# Designing an antibody Fv against Staphylococcus epidermidis thioredoxin

Thioredoxin target: MAIVKVTDSDFDSKIESGVKLVDFWATWCGPCKMIAPVLEELAGDYDGKADILKLDVDENPSTAAKYEVMSIPTLIVFKDGEPVDKVVGFQPKENLAEVLDKHL

Starting Fv, with heavy (HC) and light (LC) chains each numbered sequentially: VH: QVQLVQSGSELKKPGASVKVSCKASGYTSINADAHWVRQAPGQGLEWMGWIFIYIGVPTYADDFKGRFVFSLDTSVSTAYLQISSLKAEDTAVYYCARSDYVEPEKDYWGQGTLVTVSS VL: DIVMTQSPLSLPVTPGEPASISCKSSQSFSPYSLRLRPLAWYLQKPGQSPQLLIYWVSKRASGVPDRFSGSGSGTDFTLKISRVEAEDVGVYYCKQNGDLPAFGQGTKLEIK

Here is the predicted structure of the unmutated complex.
């Protein structure tokens, strides 16, 4: 199981250490659904190096607001609890890999 | 400048098929969708569905599952709507539109294509 | 599926007077979720394609005069025109975006 759901209640603890790529998404967002298979491949490739997390912005509006997510999909890289990078919109796997590699 | 140019009007008999083209000129983002919208004479706008340009996978509204097929030819920046087994009630103007889900004011529409189905 | 219901469906207006169009959704949107599902207003002038007026409930698209304003929350959304001009005639549509976008029925604005 490569991608972990996170919520408003456990978000801070889930990003507190290591490198995390967080996918801010919603069920009604078509491009969010298209990026999901890309993220599953990425999670496999980065097993042991980075964790891929997902947060539903409809169910978890407090966290989405805290990080000022203005459009979806938005992908934020956290390192040891701090946001260090951000990607807005659909991206191919190779681009997301490049973003993650910068912070490992 | 982004511009969407649709193919010309069509006069068809019931049972025929039609293929409407929608060519985009100018720059196209990978974060864009191509939408198809129908407007029957004297009626409002009906969203028919969309196709995500980067992946090429269509989604259809329920009333448009079946005889309506969306496709893309990215080599010529063109989206297509094909309607098979045409019926008189398919008479309408068909619009293509592109919208950007990252930059929502980037919202572009074709001029519309009138398809008339009569015997 | 979300249904968008507009009122009035026909709106005769004297030039220079204000106009107001209501759009109600079948589901309530939280303020944050609404920003991500762009609630938009379109104008279709006679013989033309629809054009975007308002996105994200209240943001005017480029080139749209400031006499147009949008507002709303929850289920209730409003487009206002502070002073109607002859060029404003046409049919106004609200639209919510999402996996299954939906238009309202349209409001025909006419000069009387």
């Amino acid at each position: 199981m490569a991608i972990v759901k996170v919520t408003d209640s456990d978000f801070d603890s889930k990003i507190e250490s290591g490198v995390k790529l967080v996918d801010f998404w919603a069920t009604w967002c078509g491009p969010c659904k298209m990026i999901a298979p890309v993220l599953e491949e990425l999670a496999g490739d980065y097993d042991g190096k980075a964790d891929i997390l997902k947060l539903d912005v409809d169910e978890n509006p407090s966290t989405a607001a805290k990080y000022e997510v203005m459009s979806i999909p938005t992908l934020i890289v956290f390192k040891d609890g701090e946001p260090v990078d951000k990607v807005v919109g659909f991206q191919p796997k190779e681009n997301l890999a490049e973003v993650l590699d910068k912070h490992l | 400048q982004v511009q969407l140019v649709q193919s010309g009007s069509e006069l068809k008999k019931p049972g025929a098929s039609v293929k409407v083209s929608c060519k985009a000129s100018g720059y196209t983002s990978i974060n864009a969708d191509a939408h198809w919208v129908r407007q029957a004479p004297g009626q409002g706008l009906e969203w028919m569905g969309w196709i995500f340009i980067y992946i090429g996978v269509p989604t259809y509204a329920d009333d448009f599952k079946g005889r309506f097929v969306f496709s893309l030819d990215t080599s010529v920046s063109t989206a297509y709507l094909q309607i098979s087994s045409l019926k008189a009630e398919d008479t309408a103007v068909y619009y293509c539109a592109r919208s950007d889900y990252v930059e929502p004011e980037k919202d572009y529409w074709g001029q519309g294509t009138l398809v008339t189905v009569s015997s | 599926d979300i249904v968008m219901t507009q009122s009035p469906l026909s709106l005769p207006v004297t030039p220079g007077e204000p106009a107001s169009i209501s759009c109600k959704s079948s589901q309530s949107f939280s303020p944050y979720s609404l920003r991500l599902r762009p609630l938009a207003w379109y104008l279709q002038k006679p013989g033309q394609s629809p054009q975007l007026l308002i996105y994200w409930v209240s943001k005017r698209a480029s080139g749209v005069p400031d006499r147009f304003s949008g507002s709303g929350s929850g289920t209730d959304f409003t487009l206002k025109i502070s002073r109607v001009e002859a060029e404003d005639v046409g049919v106004y549509y609200c639209k919510q975006n999402g996996d299954l976008p939906a238009f309202g029925q349209g409001t025909k604005l006419e000069i009387k």

Every structure and binding outcome here is a computed prediction, and none has been measured.

## CDR1 and CDR2 against the target's F90 and W28

What happens with HC N31W, HC I55W and LC R37W? HC N31 touches the target's G89 and hydrogen-bonds to its F90 backbone, HC I55 rests on target M34 and F90, and LC R37 lies against target W28 and forms a salt bridge with D58.

Result: The design is inferior by the score, with no reliable pose. The bulky indoles may not fit.

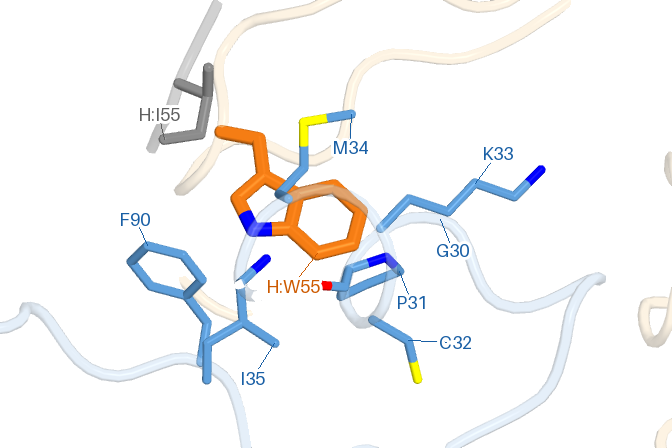
HC I55W overlaid on the parent pose near target M34 and F90, with the old side chain gray, the new one orange and target residues blue. Each close-up shows one of several predicted models, with close polar atoms joined by dashes; the text follows the consensus of the predictions, so the two can differ.

How do LC Y32D and LC L36P fare? LC Y32 contacts the target's A64, A65 and V69 backbone, while LC L36 covers target W28, V57, M70 and S71.

Result: The pair is predicted to be harmful, and the pose is uncertain. Aspartate and proline probably replace these nonpolar contacts poorly.

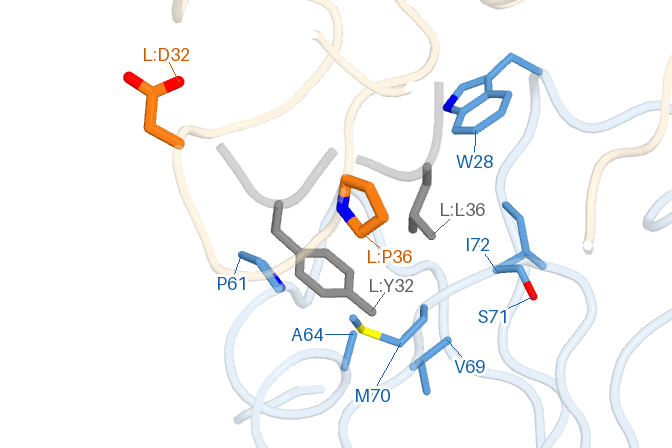
LC L36P and LC Y32D overlaid on the parent pose beside target W28, A64 and M70.

What about HC N31H with HC I55L? The old residues flank target F90, one beside G89 and the other beside M34.

Result: Superior by the score, this becomes the parent sequence. HC H31 touches target G89 and hydrogen-bonds to the V88 backbone. HC L55 keeps its predecessor's partners, and HC V57 now reaches target M34. A closer fit around the methionine may contribute.

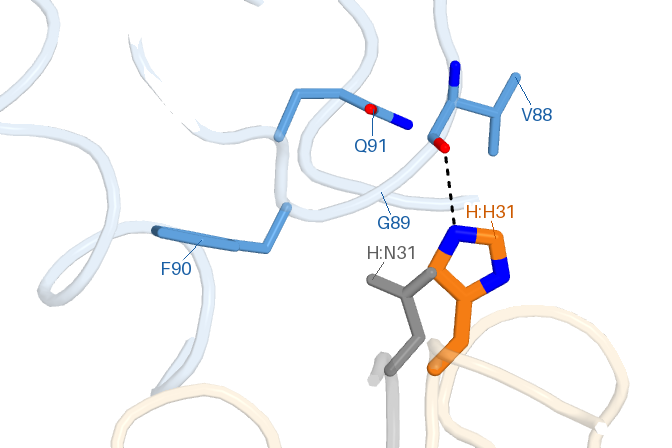
HC N31H beside target V88, G89 and F90.

What do HC H31L, LC S30K and LC D99L do? HC H31 meets target V88 and G89, LC S30 has no stable contact, and LC D99 touches target W28 and pairs with K33.

Result: The design is far inferior by the score and cannot be placed confidently. Leucine can supply neither the histidine's hydrogen bond nor the aspartate's salt bridge, a possible explanation.

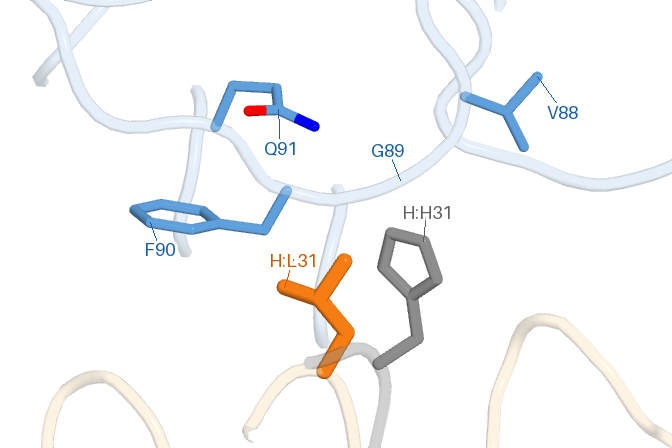
HC H31L overlaid on the parent pose near target V88, G89 and F90.

## CDR3 and its CDR1 neighbours

What follows from HC D100N and LC P31S? Neither original residue holds a steady contact with thioredoxin.

Result: The pair is predicted to be helpful and is carried forward. The new residues also stay off the target, but HC H31 now lies against target F90 and hydrogen-bonds to its backbone. The effect may be indirect, through loop shape or charge.

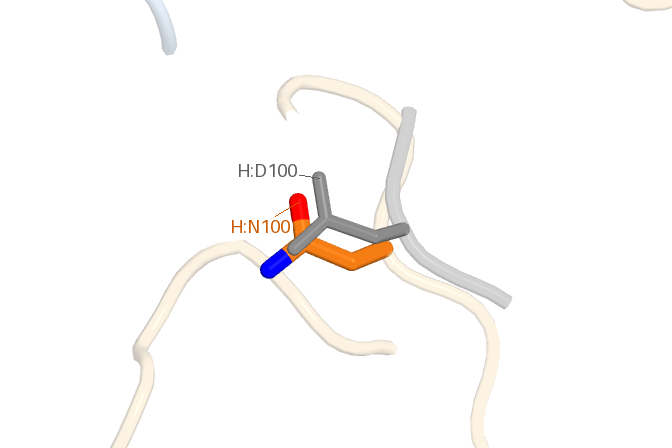
HC D100N, with no target residue close enough to draw.

How does the Fv take HC H31N, HC Y101F and LC L36N? HC H31 contacts target G89 and F90, and HC Y101 touches target P31 and hydrogen-bonds to the F90 backbone. LC L36 spans target W28, V57 and M70 through I72.

Result: By the score, it is inferior. HC N31 keeps the histidine's contacts, whereas HC F101 adds target P73 and G89 but loses the hydrogen bond. LC N36 bonds to target M70 backbone to backbone, yet leaves W28, V57 and I72. Lost nonpolar packing and the missing hydroxyl are both plausible costs.

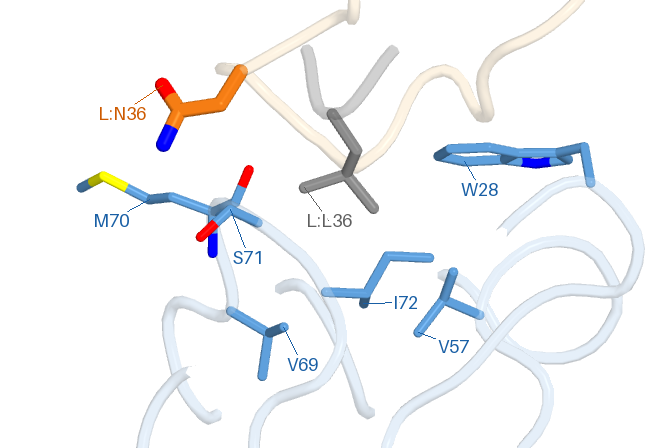
LC L36N among target W28, V57, M70 and I72.

What comes of HC K106D with LC G98A? HC K106 has no steady partner, and LC G98 only grazes target W28.

Result: This combination is predicted to be harmful. HC D106 stays clear of the target and LC A98 still just brushes W28. LC Y32 gains packing on target V69 while HC W50 loses G30, but these shifts give no clear cause.

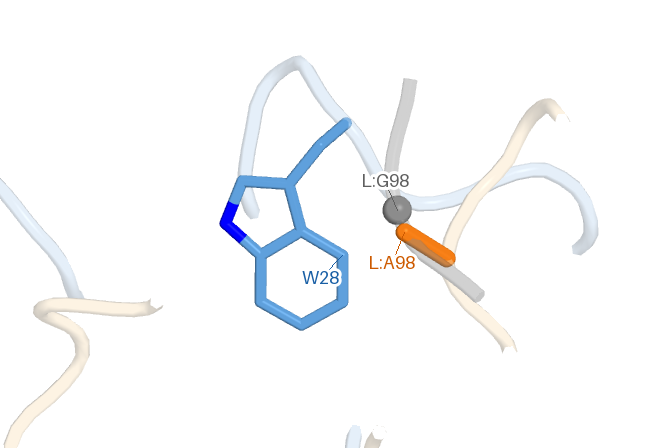
LC G98A next to target W28.

And LC G98A with HC E103D? The glycine skims target W28, and the glutamate has no lasting target contact.

Result: The score rates this design far inferior. LC A98 now presses on target W28 and LC S30 reaches D58, but HC W50 loses target G30, LC L36 loses V57 and LC R37 loses W28. HC D103 remains out of contact, so any effect it has is probably indirect.

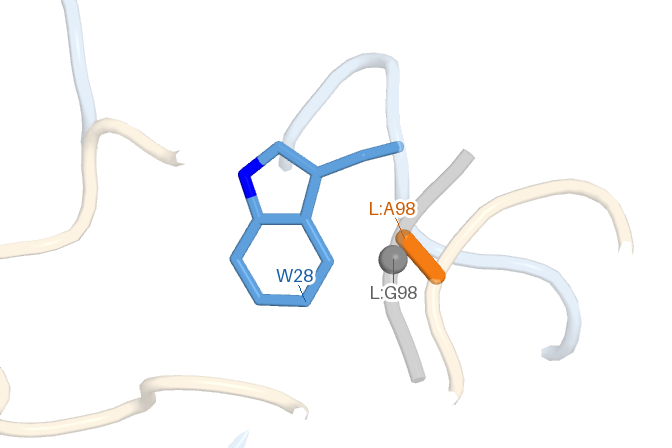
LC G98A and the target's W28.

What if LC G98A comes with HC D33E and LC P101S? Of the old residues, only the glycine even brushes the target, at W28.

Result: This design is superior by the score and is the new parent sequence. LC A98 sits against target W28, HC E33 grazes target P31, and LC S101 makes no stable contact. HC Y101 gains target G89, and LC D99 gains packing on K33. The alanine also appears in the preceding inferior designs, so its value seems to depend on its companions.

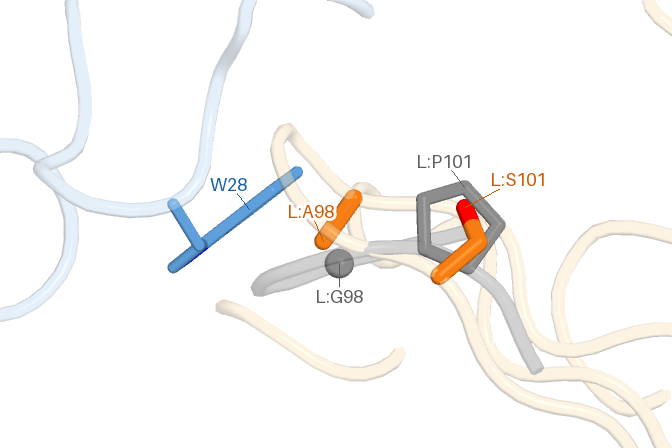
LC G98A and LC P101S near target W28.

## The rim of the target's M34 and F90 patch

What is the effect of HC I30W and HC H31S? HC I30 lies on target F90 and Q91, and HC H31 on G89 and F90.

Result: Together they are predicted to be harmful. HC W30 shifts to target P92, and HC S31 hydrogen-bonds to the F90 backbone without packing there. HC Y101 gains target W28 but loses G89 and its F90 hydrogen bond. Thinner coverage of the target's G89 and F90 is a likely reason.

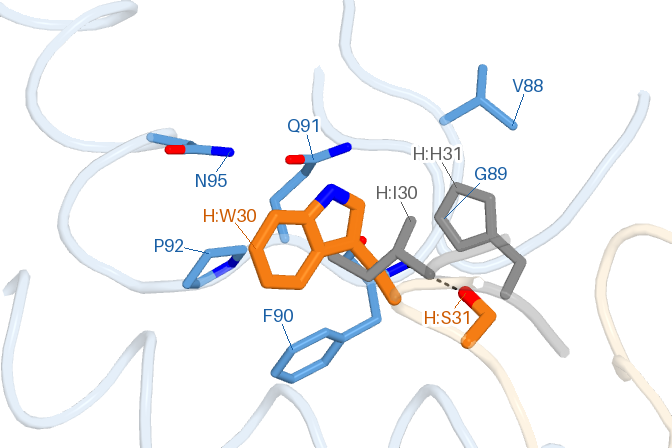
HC I30W and HC H31S along target G89, F90, Q91 and P92.

Where do HC V57M, LC S33G and LC L36M lead? HC V57 touches target M34, LC S33 hydrogen-bonds to target D58, and LC L36 covers target W28, V57, M70 and S71.

Result: The design comes out inferior by the score. HC M57 retains target M34, LC M36 trades target V57 for I72, and LC G33 loses the D58 bond. LC R37 also leaves target W28. The missing bond and more flexible side chains could each contribute.

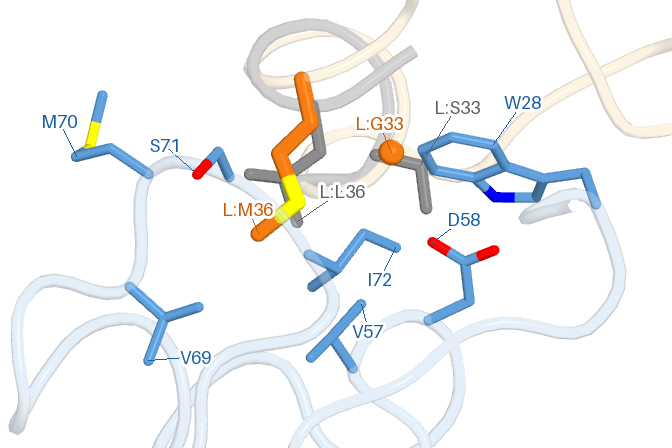
LC L36M and LC S33G near target W28, D58 and I72.

How do HC F52L, HC L55I and LC S30T compare with the parent sequence? Both HC residues contact target M34 and F90, and LC S30 hydrogen-bonds to target D58.

Result: The prediction is that they are harmful. HC I55 and LC T30 keep their partners, but HC L52 no longer reaches target F90. HC I30 also loses F90, and HC V57 loses target M34. This suggests the phenylalanine ring helps hold the nonpolar cluster together.

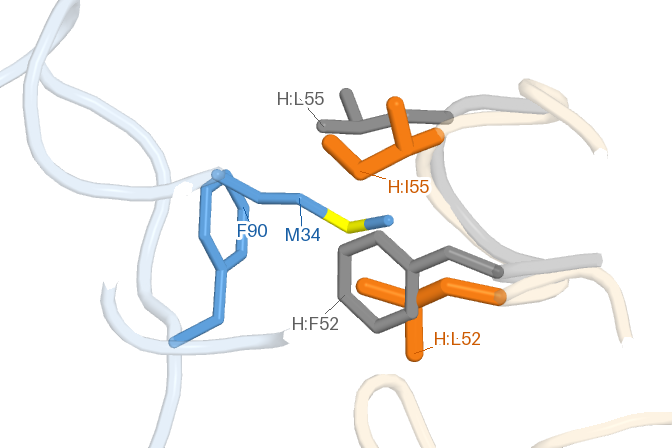
HC L55I and HC F52L facing target M34 and F90.

## Aromatic and charged residues across both chains

What changes with HC F52R, HC Y54F and LC Y32Q? HC F52 contacts target M34 and F90, and HC Y54 touches F90. LC Y32 lies across target V57, P61, A64 and A65 and bonds to the V69 backbone.

Result: The set is predicted to be very harmful. LC Q32 has no stable contact, and HC R52 leaves target F90 for G30 and P31 while keeping M34. HC F54 stays on F90, but HC L55 loses it. New LC contacts with target W28, D58 and S71 apparently cannot offset the lost aromatic packing.

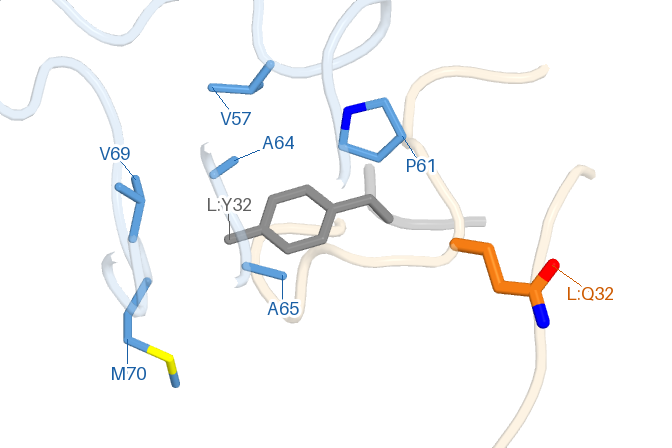
LC Y32Q opposite target V57, P61, A64, A65 and V69.

What about HC W50D, HC Y101V and LC D99E? HC W50 covers target G30 and M34, and HC Y101 meets target P31, G89 and the F90 backbone. LC D99 touches target G30, bonds to the W28 backbone and pairs with K33.

Result: This design is inferior by the score, by a wide margin. LC E99 preserves the aspartate's interactions, but HC D50 loses contact and HC V101 keeps only target P31. Removing the aromatic side chains is the likelier cause.

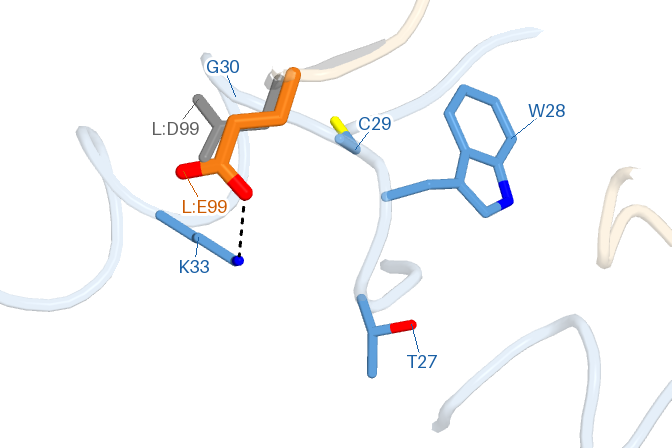
LC D99E beside target W28, G30 and K33.

What happens with HC A32D, HC K106D and LC R37N? Only LC R37 has a steady target contact, against W28.

Result: The substitutions are predicted to be helpful and are kept. None of the new residues holds a stable contact. LC F29 now meets target W28 and LC S31 hydrogen-bonds to target D58, while LC S33 loses D58 and LC L36 loses V57. A rearranged LC CDR1 may explain the gain, though no substitution is isolated.

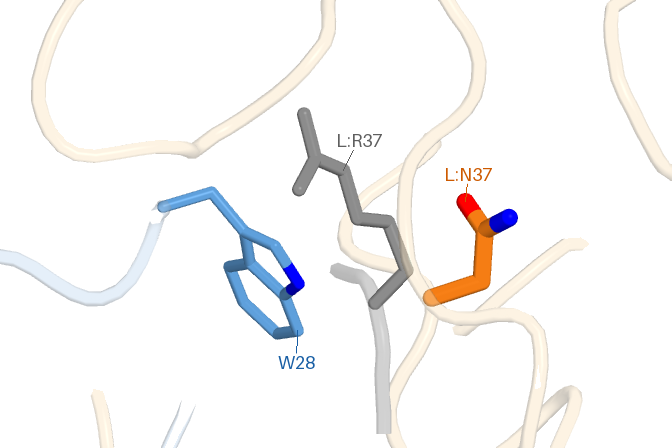
LC R37N near target W28.

## What thioredoxin wants from a binder

This last design is the best overall, far superior to the start by the score and with a confidently predicted interface: VH: QVQLVQSGSELKKPGASVKVSCKASGYTSIHDEAHWVRQAPGQGLEWMGWIFIYLGVPTYADDFKGRFVFSLDTSVSTAYLQISSLKAEDTAVYYCARSNYVEPEDDYWGQGTLVTVSS VL: DIVMTQSPLSLPVTPGEPASISCKSSQSFSSYSLRLNPLAWYLQKPGQSPQLLIYWVSKRASGVPDRFSGSGSGTDFTLKISRVEAEDVGVYYCKQNADLSAFGQGTKLEIK

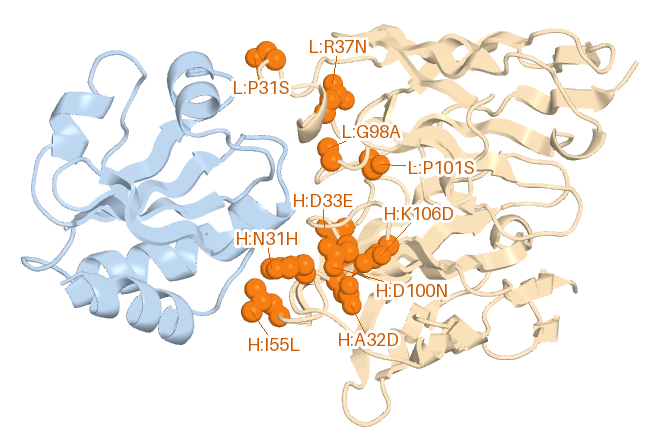
The final complex, with thioredoxin pale blue, the Fv pale orange and side chains that differ from the start as orange spheres.

The predictions favor aromatic and aliphatic cover for the target's M34 and F90, supplied by HC I30, W50, F52, Y54, L55 and V57. Alongside, HC H31 and Y101 lie against target G89, with the tyrosine hydrogen-bonding to the F90 backbone.

Around target W28, they favor nonpolar packing from LC F29, L36, P38 and A98, with LC L36 also reaching target M70 through I72. LC Y32 supplies a ring for the target's P61, A64 and A65 surface. The polar partners are an acid at LC position 99 for target K33, and LC S30 and S31 for target D58.

The modelled outcomes argue against crowding the rim with tryptophans, shrinking the contact aromatics or making them polar, and replacing LC L36. They favor modest substitutions at the edges that preserve these contacts. Because substitutions always come in groups, each preference remains an inference.